Side-chain changes in a minibinder for a GUN4-like protein

The target was a GUN4-like domain-containing protein from Cyanobacteriota.

Target sequence: MTVPAELLDELRQARGRQRQRLFSAVLDQAQQLVAFIPTALQAYDPAGDDWAAGSLIQLLMAHGGPTRADFLRSTPQGWFAAPSAMGQDHQPLQRALAIEAFEEADRLTMASLRRMAGPAAVGRGYVFFSEVPALAMVDLDTIDRLWVAYSRGRYGFSVQRRLLKACGGRWEQLWSRLGWKEDGVWTRYPHQFTWRHGAPEGHMPLVNQLRGVRLMDALLNHPAIVARCPGA

Starting binder sequence: EELTPEQREEERENGRWFRQFVAETIAQYRAKNAGNGEVAARAQRLARRIAAGRATEEDLAEAYAIMQQLGDDVTLAEMRRFGRPR

Here is the predicted structure of the unmutated complex.
Amino acid sequence: MTVPAELLDELRQARGRQRQRLFSAVLDQAQQLVAFIPTALQAYDPAGDDWAAGSLIQLLMAHGGPTRADFLRSTPQGWFAAPSAMGQDHQPLQRALAIEAFEEADRLTMASLRRMAGPAAVGRGYVFFSEVPALAMVDLDTIDRLWVAYSRGRYGFSVQRRLLKACGGRWEQLWSRLGWKEDGVWTRYPHQFTWRHGAPEGHMPLVNQLRGVRLMDALLNHPAIVARCPGA
Amino acid sequence: EELTPEQREEERENGRWFRQFVAETIAQYRAKNAGNGEVAARAQRLARRIAAGRATEEDLAEAYAIMQQLGDDVTLAEMRRFGRPR
């Protein structure tokens, strides 16, 4: 009986605290489990956002070797589906997230928003909140799915929206909750931000702090992000 | 870039937010210098003028120097775009 394959399937099925405990066990045995990861991924939905799949991909990327090489050859478009309705290539974002390069993933996310908003936004260096409604649902869905999937469910615009609602819509409470403001002082981009799994929930991706709440409000209320946060 | 009237108002709103962001950052500098009443008082007056949109070129140069001391590269880059004196 293969303990690695059984453990990975238990991880897939578990939720909540049990999943956290199983994932800790997976991390403790990562070297032994690497060879089993590509097969285990076949039971997940590549069009979904299951963070266990994203975490297994991160383990595979971290441990390298022939299994990683074969996996990359077999998934030239990345393992998660990353469609675009606006001519964007979301694979650089997926690759950055898969190797836990969260600062680069954040930079790529903001660059994608500017490109999708158009040449004026690219030239200006930021997106106007009035340009947000025209961003395609498919693309924002892709971006958020990738962030959620590779962050143990802790990062993404949909997470930020959930947290804003938990704060009663109060932006000052949200800033502290995200770790963007501490003791009345803004966390300074990029060097004071935490670019790893240990960051506060919703810490990433960073909407440009210099452009105010209107842009973030427009993003978090975009139909694509609302749809990913069902319920009131 | 040719802006609609709505986009021109959006740009002004972004400018107001940015001034408030800079003023709040200077408040951090003021707090770090609370033991020096003269420095703290100057920082407070500077932050008030910036937030109100009444900063002189000299005020902006002082604010730039503060951002350099704090190592805030993103704010420094944005201040250069708004015409910090050379």

Nothing was measured in a laboratory: all structures were computed, and each effect was judged by a prediction model's score for the interface.

1. The change F18M, in the binder's first helix, was predicted to be harmful. F18 had rested against the target's L210, which methionine only grazed. The flexible chain probably fitted this hydrophobic spot less well, and the starting design remained the parent sequence.

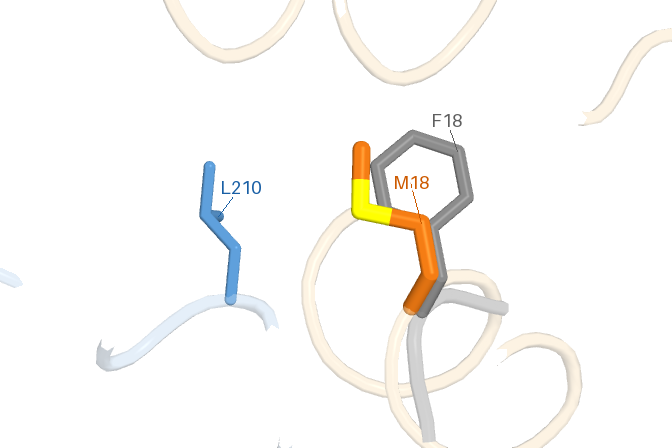
F18M beside L210, with the old side chain in gray, the new one in orange and target residues in blue. Only one of the repeated predictions is pictured each time, with dashes for its possible hydrogen bonds; the description keeps to bonds found in a majority of the models.

2. E24R, in the same helix, was inferior by the score and was dropped. Glutamate had formed a salt bridge with the target's K181 and a hydrogen bond with W186. Arginine held neither, plausibly because it brought positive charge toward a lysine. The binder's E1 and L3 also lost their contacts with the target's R124 and F128.

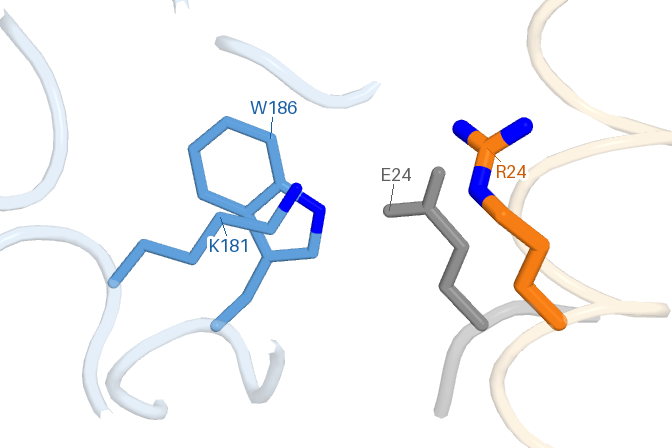
E24R with the target's K181 and W186.

3. R54E was predicted to be harmless, though no improvement, and was not kept. Neither side chain at this binder loop position made lasting contact with the target, which probably explains why reversing the charge mattered so little.

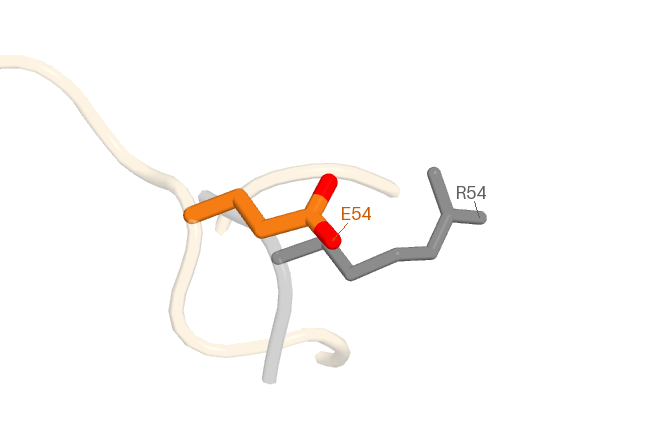
R54E, with no target residue near enough to be drawn.

4. T25A, in helix 1, left the score about level, and the parent sequence stood. Threonine and alanine both merely brushed the target's R188, so the hydroxyl group appeared dispensable.

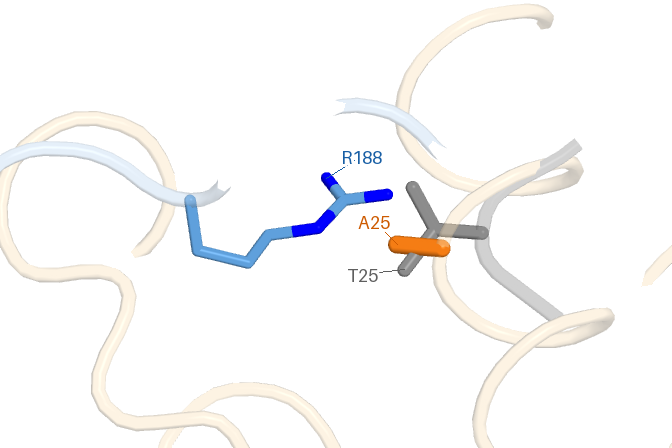
T25A beside the target's R188.

5. E13Y/N14E/Q28W/L70F was predicted to diminish binding and was set aside. Y13 exchanged a salt bridge with the target's R214 for packing on G212 and R214 and a hydrogen bond to the V213 backbone. E14 gained a hydrogen bond to the target's Y126. However, W28 lost glutamine's hydrogen bond to the target's R188, and F70 gave up most of leucine's contact with that arginine. The losses may have outweighed the gains, but no change could be blamed individually.

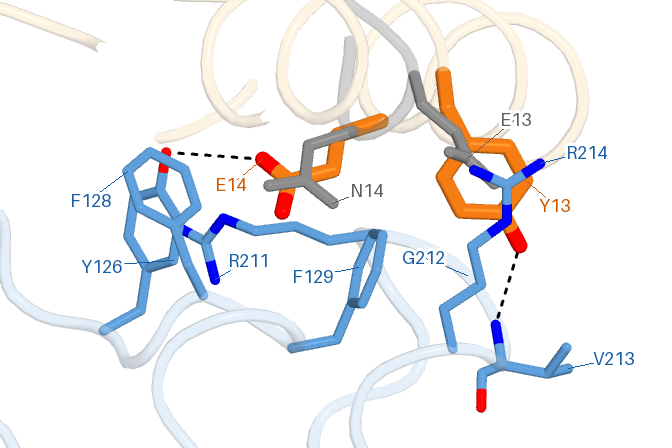
N14E and E13Y near the target's Y126, R211, G212, V213 and R214.

6. F18V/F21E/E24S/R81L was far inferior by the score and was discarded. The model could not place this binder reliably, so its new contacts were unknown. In the parent sequence, F21 had lain against the target's W186, Q209 and L210, and E24 had paired with K181. Putting a charge on that largely nonpolar surface while removing the neighboring salt bridge was a possible cause.

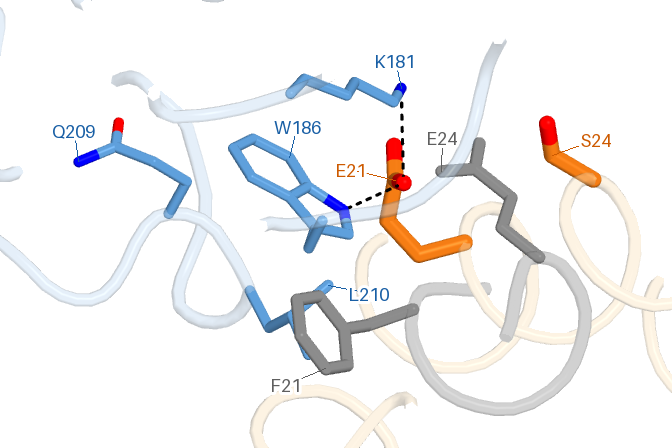
F21E and E24S with the target's K181, W186, Q209 and L210.

7. E10Q/E11D/L70F/E78I was predicted to be very harmful and was also rejected. No dependable binding arrangement emerged. The binder's E10 had accepted hydrogen bonds from the target's F129 and S130 backbone and from the S130 side chain, a role for which glutamine's neutral amide is less suited. Isoleucine at 78, in helix 4, could not replace glutamate's salt bridge to the target's R211. Either loss might have contributed.

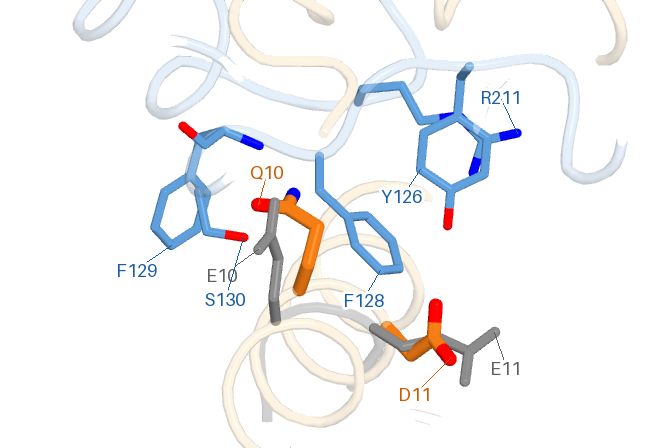
E10Q and E11D, overlaid on the parent's pose, near the target's Y126, F128, F129, S130 and R211.

8. N14I was predicted to boost binding and became the parent sequence. Asparagine, in helix 1, had made only glancing contact with the target's Y126, F128, L210 and R211. Isoleucine settled against Y126, F128 and R211. A branched hydrocarbon probably suited the aromatic rings better than a small polar amide had.

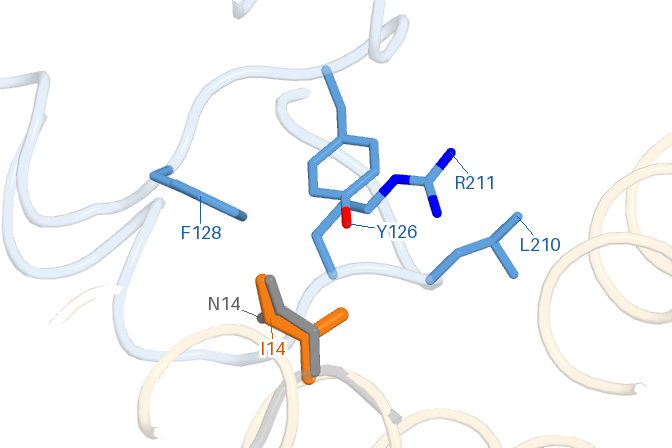
N14I among the target's Y126, F128, L210 and R211.

9. E10M/Q28E/V74A/E78L fell far below the parent sequence by the score and was abandoned. The binder's placement was too uncertain to reveal contacts. As in step 7, the carboxylates that had engaged the target's F129, S130 and R211 were removed together, so their importance could not be separated. The binder's V74, which had leaned on the target's Y189, was also shortened.

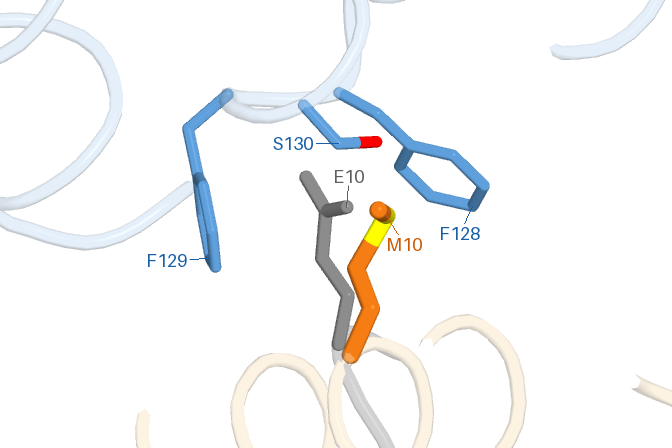
E10M, overlaid on the parent's pose, beside the target's F128, F129 and S130.

10. F18V, made alone, was predicted to be helpful and was carried forward with N14I. Valine packed against the target's L210, as phenylalanine had, so the contacts did not explain the gain. Taken with methionine's result in step 1, this suggested that shape mattered as well as hydrophobicity. The same change had been part of step 6, showing how a combination can conceal a useful member.

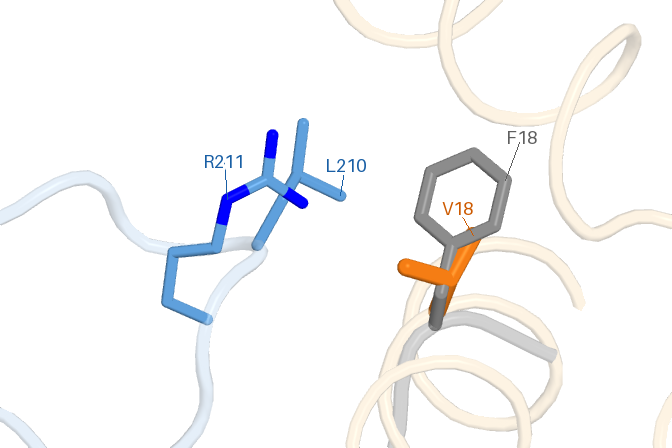
F18V beside the target's L210 and R211.

11. F21Y/T25A/I50V/R54E was superior by the score, and all four changes entered the parent sequence. Tyrosine preserved the ring's packing on the target's W186, Q209 and L210 and added hydrogen bonds to R188 and Q209. The binder's D73 gained a backbone hydrogen bond with the target's Y189 and packing on Y189 and P190, while its R81 no longer sat near the like charge of R211. A25 scarcely reached the target, and V50 and E54 had no stable contact. F21Y was therefore the likeliest contributor, although it was not tested alone.

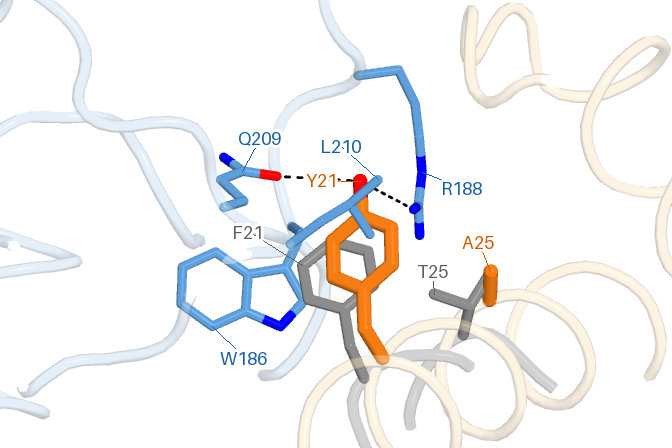
F21Y and T25A with the target's W186, R188, Q209 and L210.

12. Q7V/Y21F/D72W/F82Y was predicted to diminish binding sharply and was not adopted. F21 lacked tyrosine's hydrogen bonds, and V7 retained little of glutamine's contact with the target's F128. In a binder loop, W72 lay against the target's W186 and R188 but forfeited aspartate's salt bridge to R188, and the binder's Q28 lost its hydrogen bond there too. Y82 traded packing on the target's Y126 for a hydrogen bond. Dismantling the polar network around R188 was a plausible, unproven explanation.

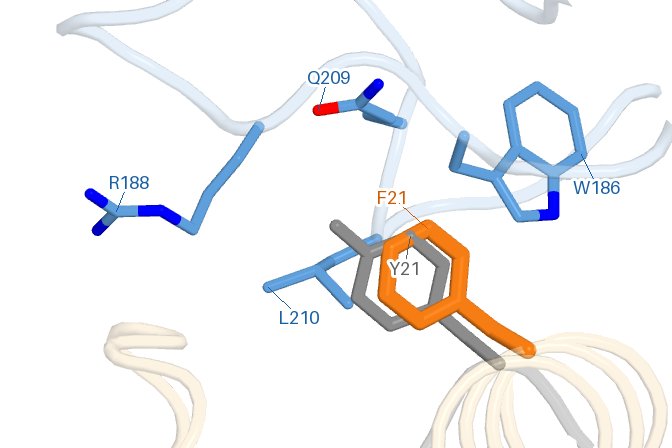
Y21F with the target's W186, R188, Q209 and L210.

13. By the score, E1H/E24D/D73T/R81F was inferior, so the parent sequence was retained. H1 lost the salt bridge to the target's R124, T73 lost the backbone hydrogen bond to Y189, and F81 did not maintain arginine's contact with Y126. D24 kept its charge but no longer engaged the target's K181 or W186, perhaps because aspartate is shorter. Any of these losses could have mattered.

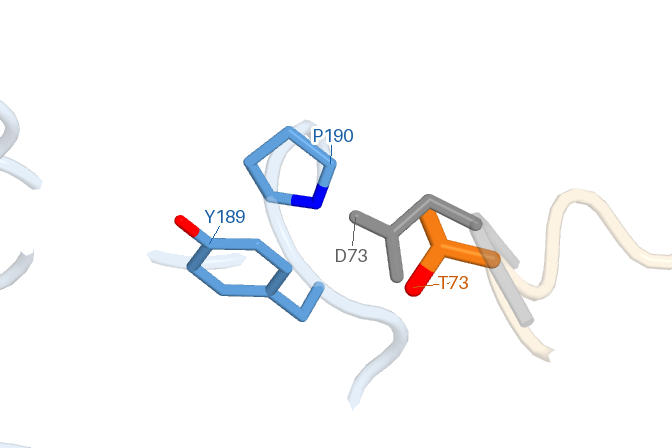
D73T beside the target's Y189 and P190.

14. W17F, in helix 1, was predicted to be harmful and was dropped. Phenylalanine still met the target's W186, L210 and G212, but it lost contact with V213 and had no ring NH to donate a hydrogen bond to the Q209 backbone. The binder's E10 also lost its bond to the target's S130 backbone, and E24 its salt bridge to K181. Tryptophan seemed to supply both bulk and a polar anchor.

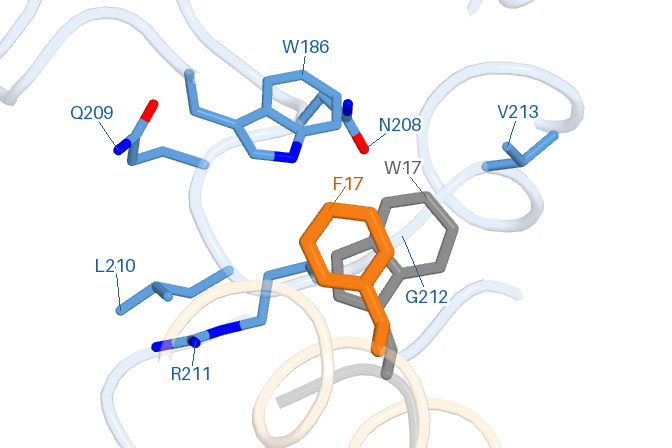
W17F among the target's W186, Q209, L210, G212 and V213.

15. A large loss of binding was predicted for E10Q/E13N/D73L/F82M, which was rejected. The model found no trustworthy position for the binder. The changes removed the carboxylates facing the target's S130 and R214 and altered the residues resting on Y189, P190 and Y126. Every variant that replaced the binder's E10 had fared this way, though always with other changes present.

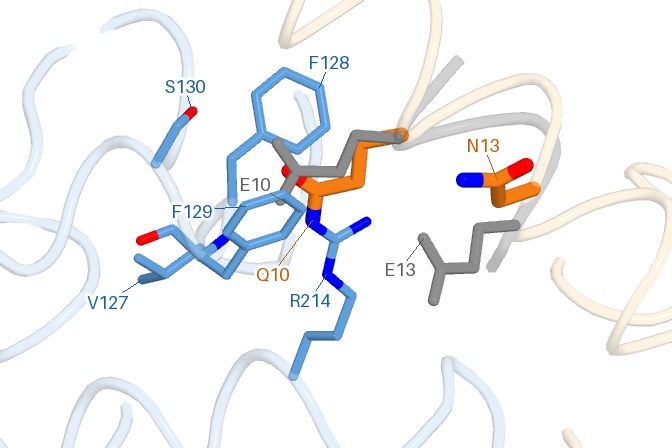
E10Q and E13N near the target's F128, F129, S130 and R214.

16. Q69E, in helix 3, was predicted to be neutral and was not carried forward. Neither glutamine nor glutamate held on to the target, so the added charge apparently had no partner.

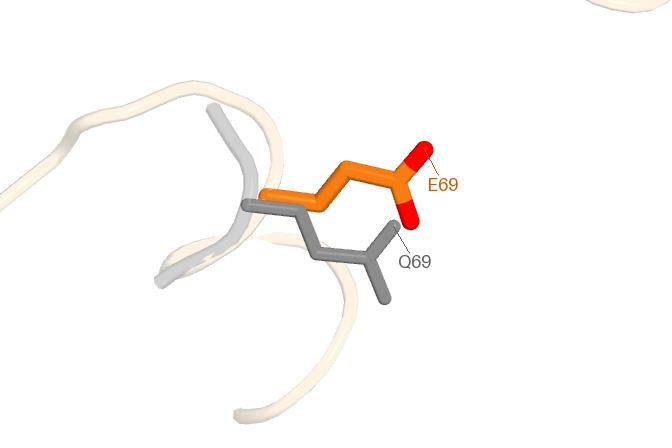
Q69E, with no target residue within drawing range.

17. L70M, also in helix 3, was inferior by the score and was not kept. Leucine had only skimmed the target's R188 and Q192, and methionine skimmed R188. Elsewhere, the binder's Y21 lost its hydrogen bond to the target's Q209, E24 its salt bridge to K181, and V74 its packing on L210. The effect may have been indirect, with leucine helping to position its neighbors.

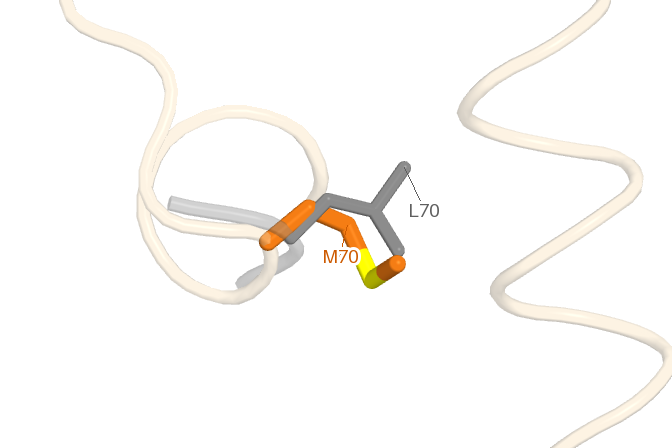
L70M, shown without target residues because none lay close enough.

The best design was that of step 11, carrying N14I/F18V/F21Y/T25A/I50V/R54E. It was far superior to the start by the score, and its interface was predicted with confidence.

Final binder sequence: EELTPEQREEEREIGRWVRQYVAEAIAQYRAKNAGNGEVAARAQRLARRVAAGEATEEDLAEAYAIMQQLGDDVTLAEMRRFGRPR

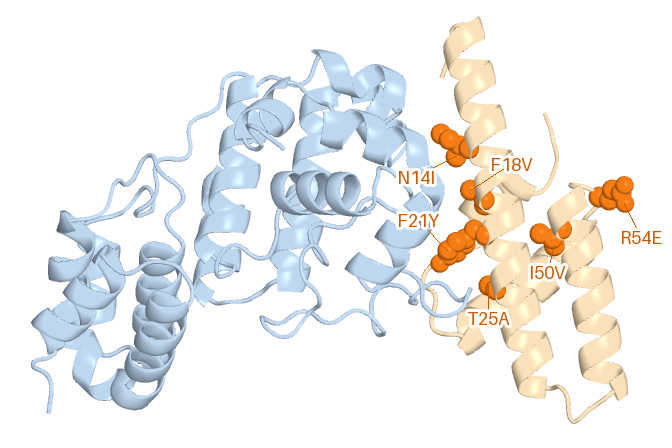
The final complex, with the target in pale blue, the binder in pale orange and side chains that differ from the start as orange spheres.

The predictions favored a binder whose first helix presented well-fitted nonpolar side chains: isoleucine at 14 against the target's Y126 and F128, and valine at 18 against L210. Beside the target's W186 and Q209, they favored rings that could also hydrogen-bond, namely tryptophan at 17 and, less certainly, tyrosine at 21.

Around this core, the favored design matched the target's polar groups with acids: E24 with K181, E10 with the F129 and S130 backbone, E13 with R214, D72 with R188, E78 with R211 and E1 with R124. Of these, only E24 was tested alone. The binder's Q28 also bonded to R188, and its D73 to the Y189 backbone. Positions 25, 54 and 69 tolerated the changes tried. The predictions argued against arginine at 24, phenylalanine at 17, methionine at 18 or 70, and combinations that stripped away several polar anchors at once.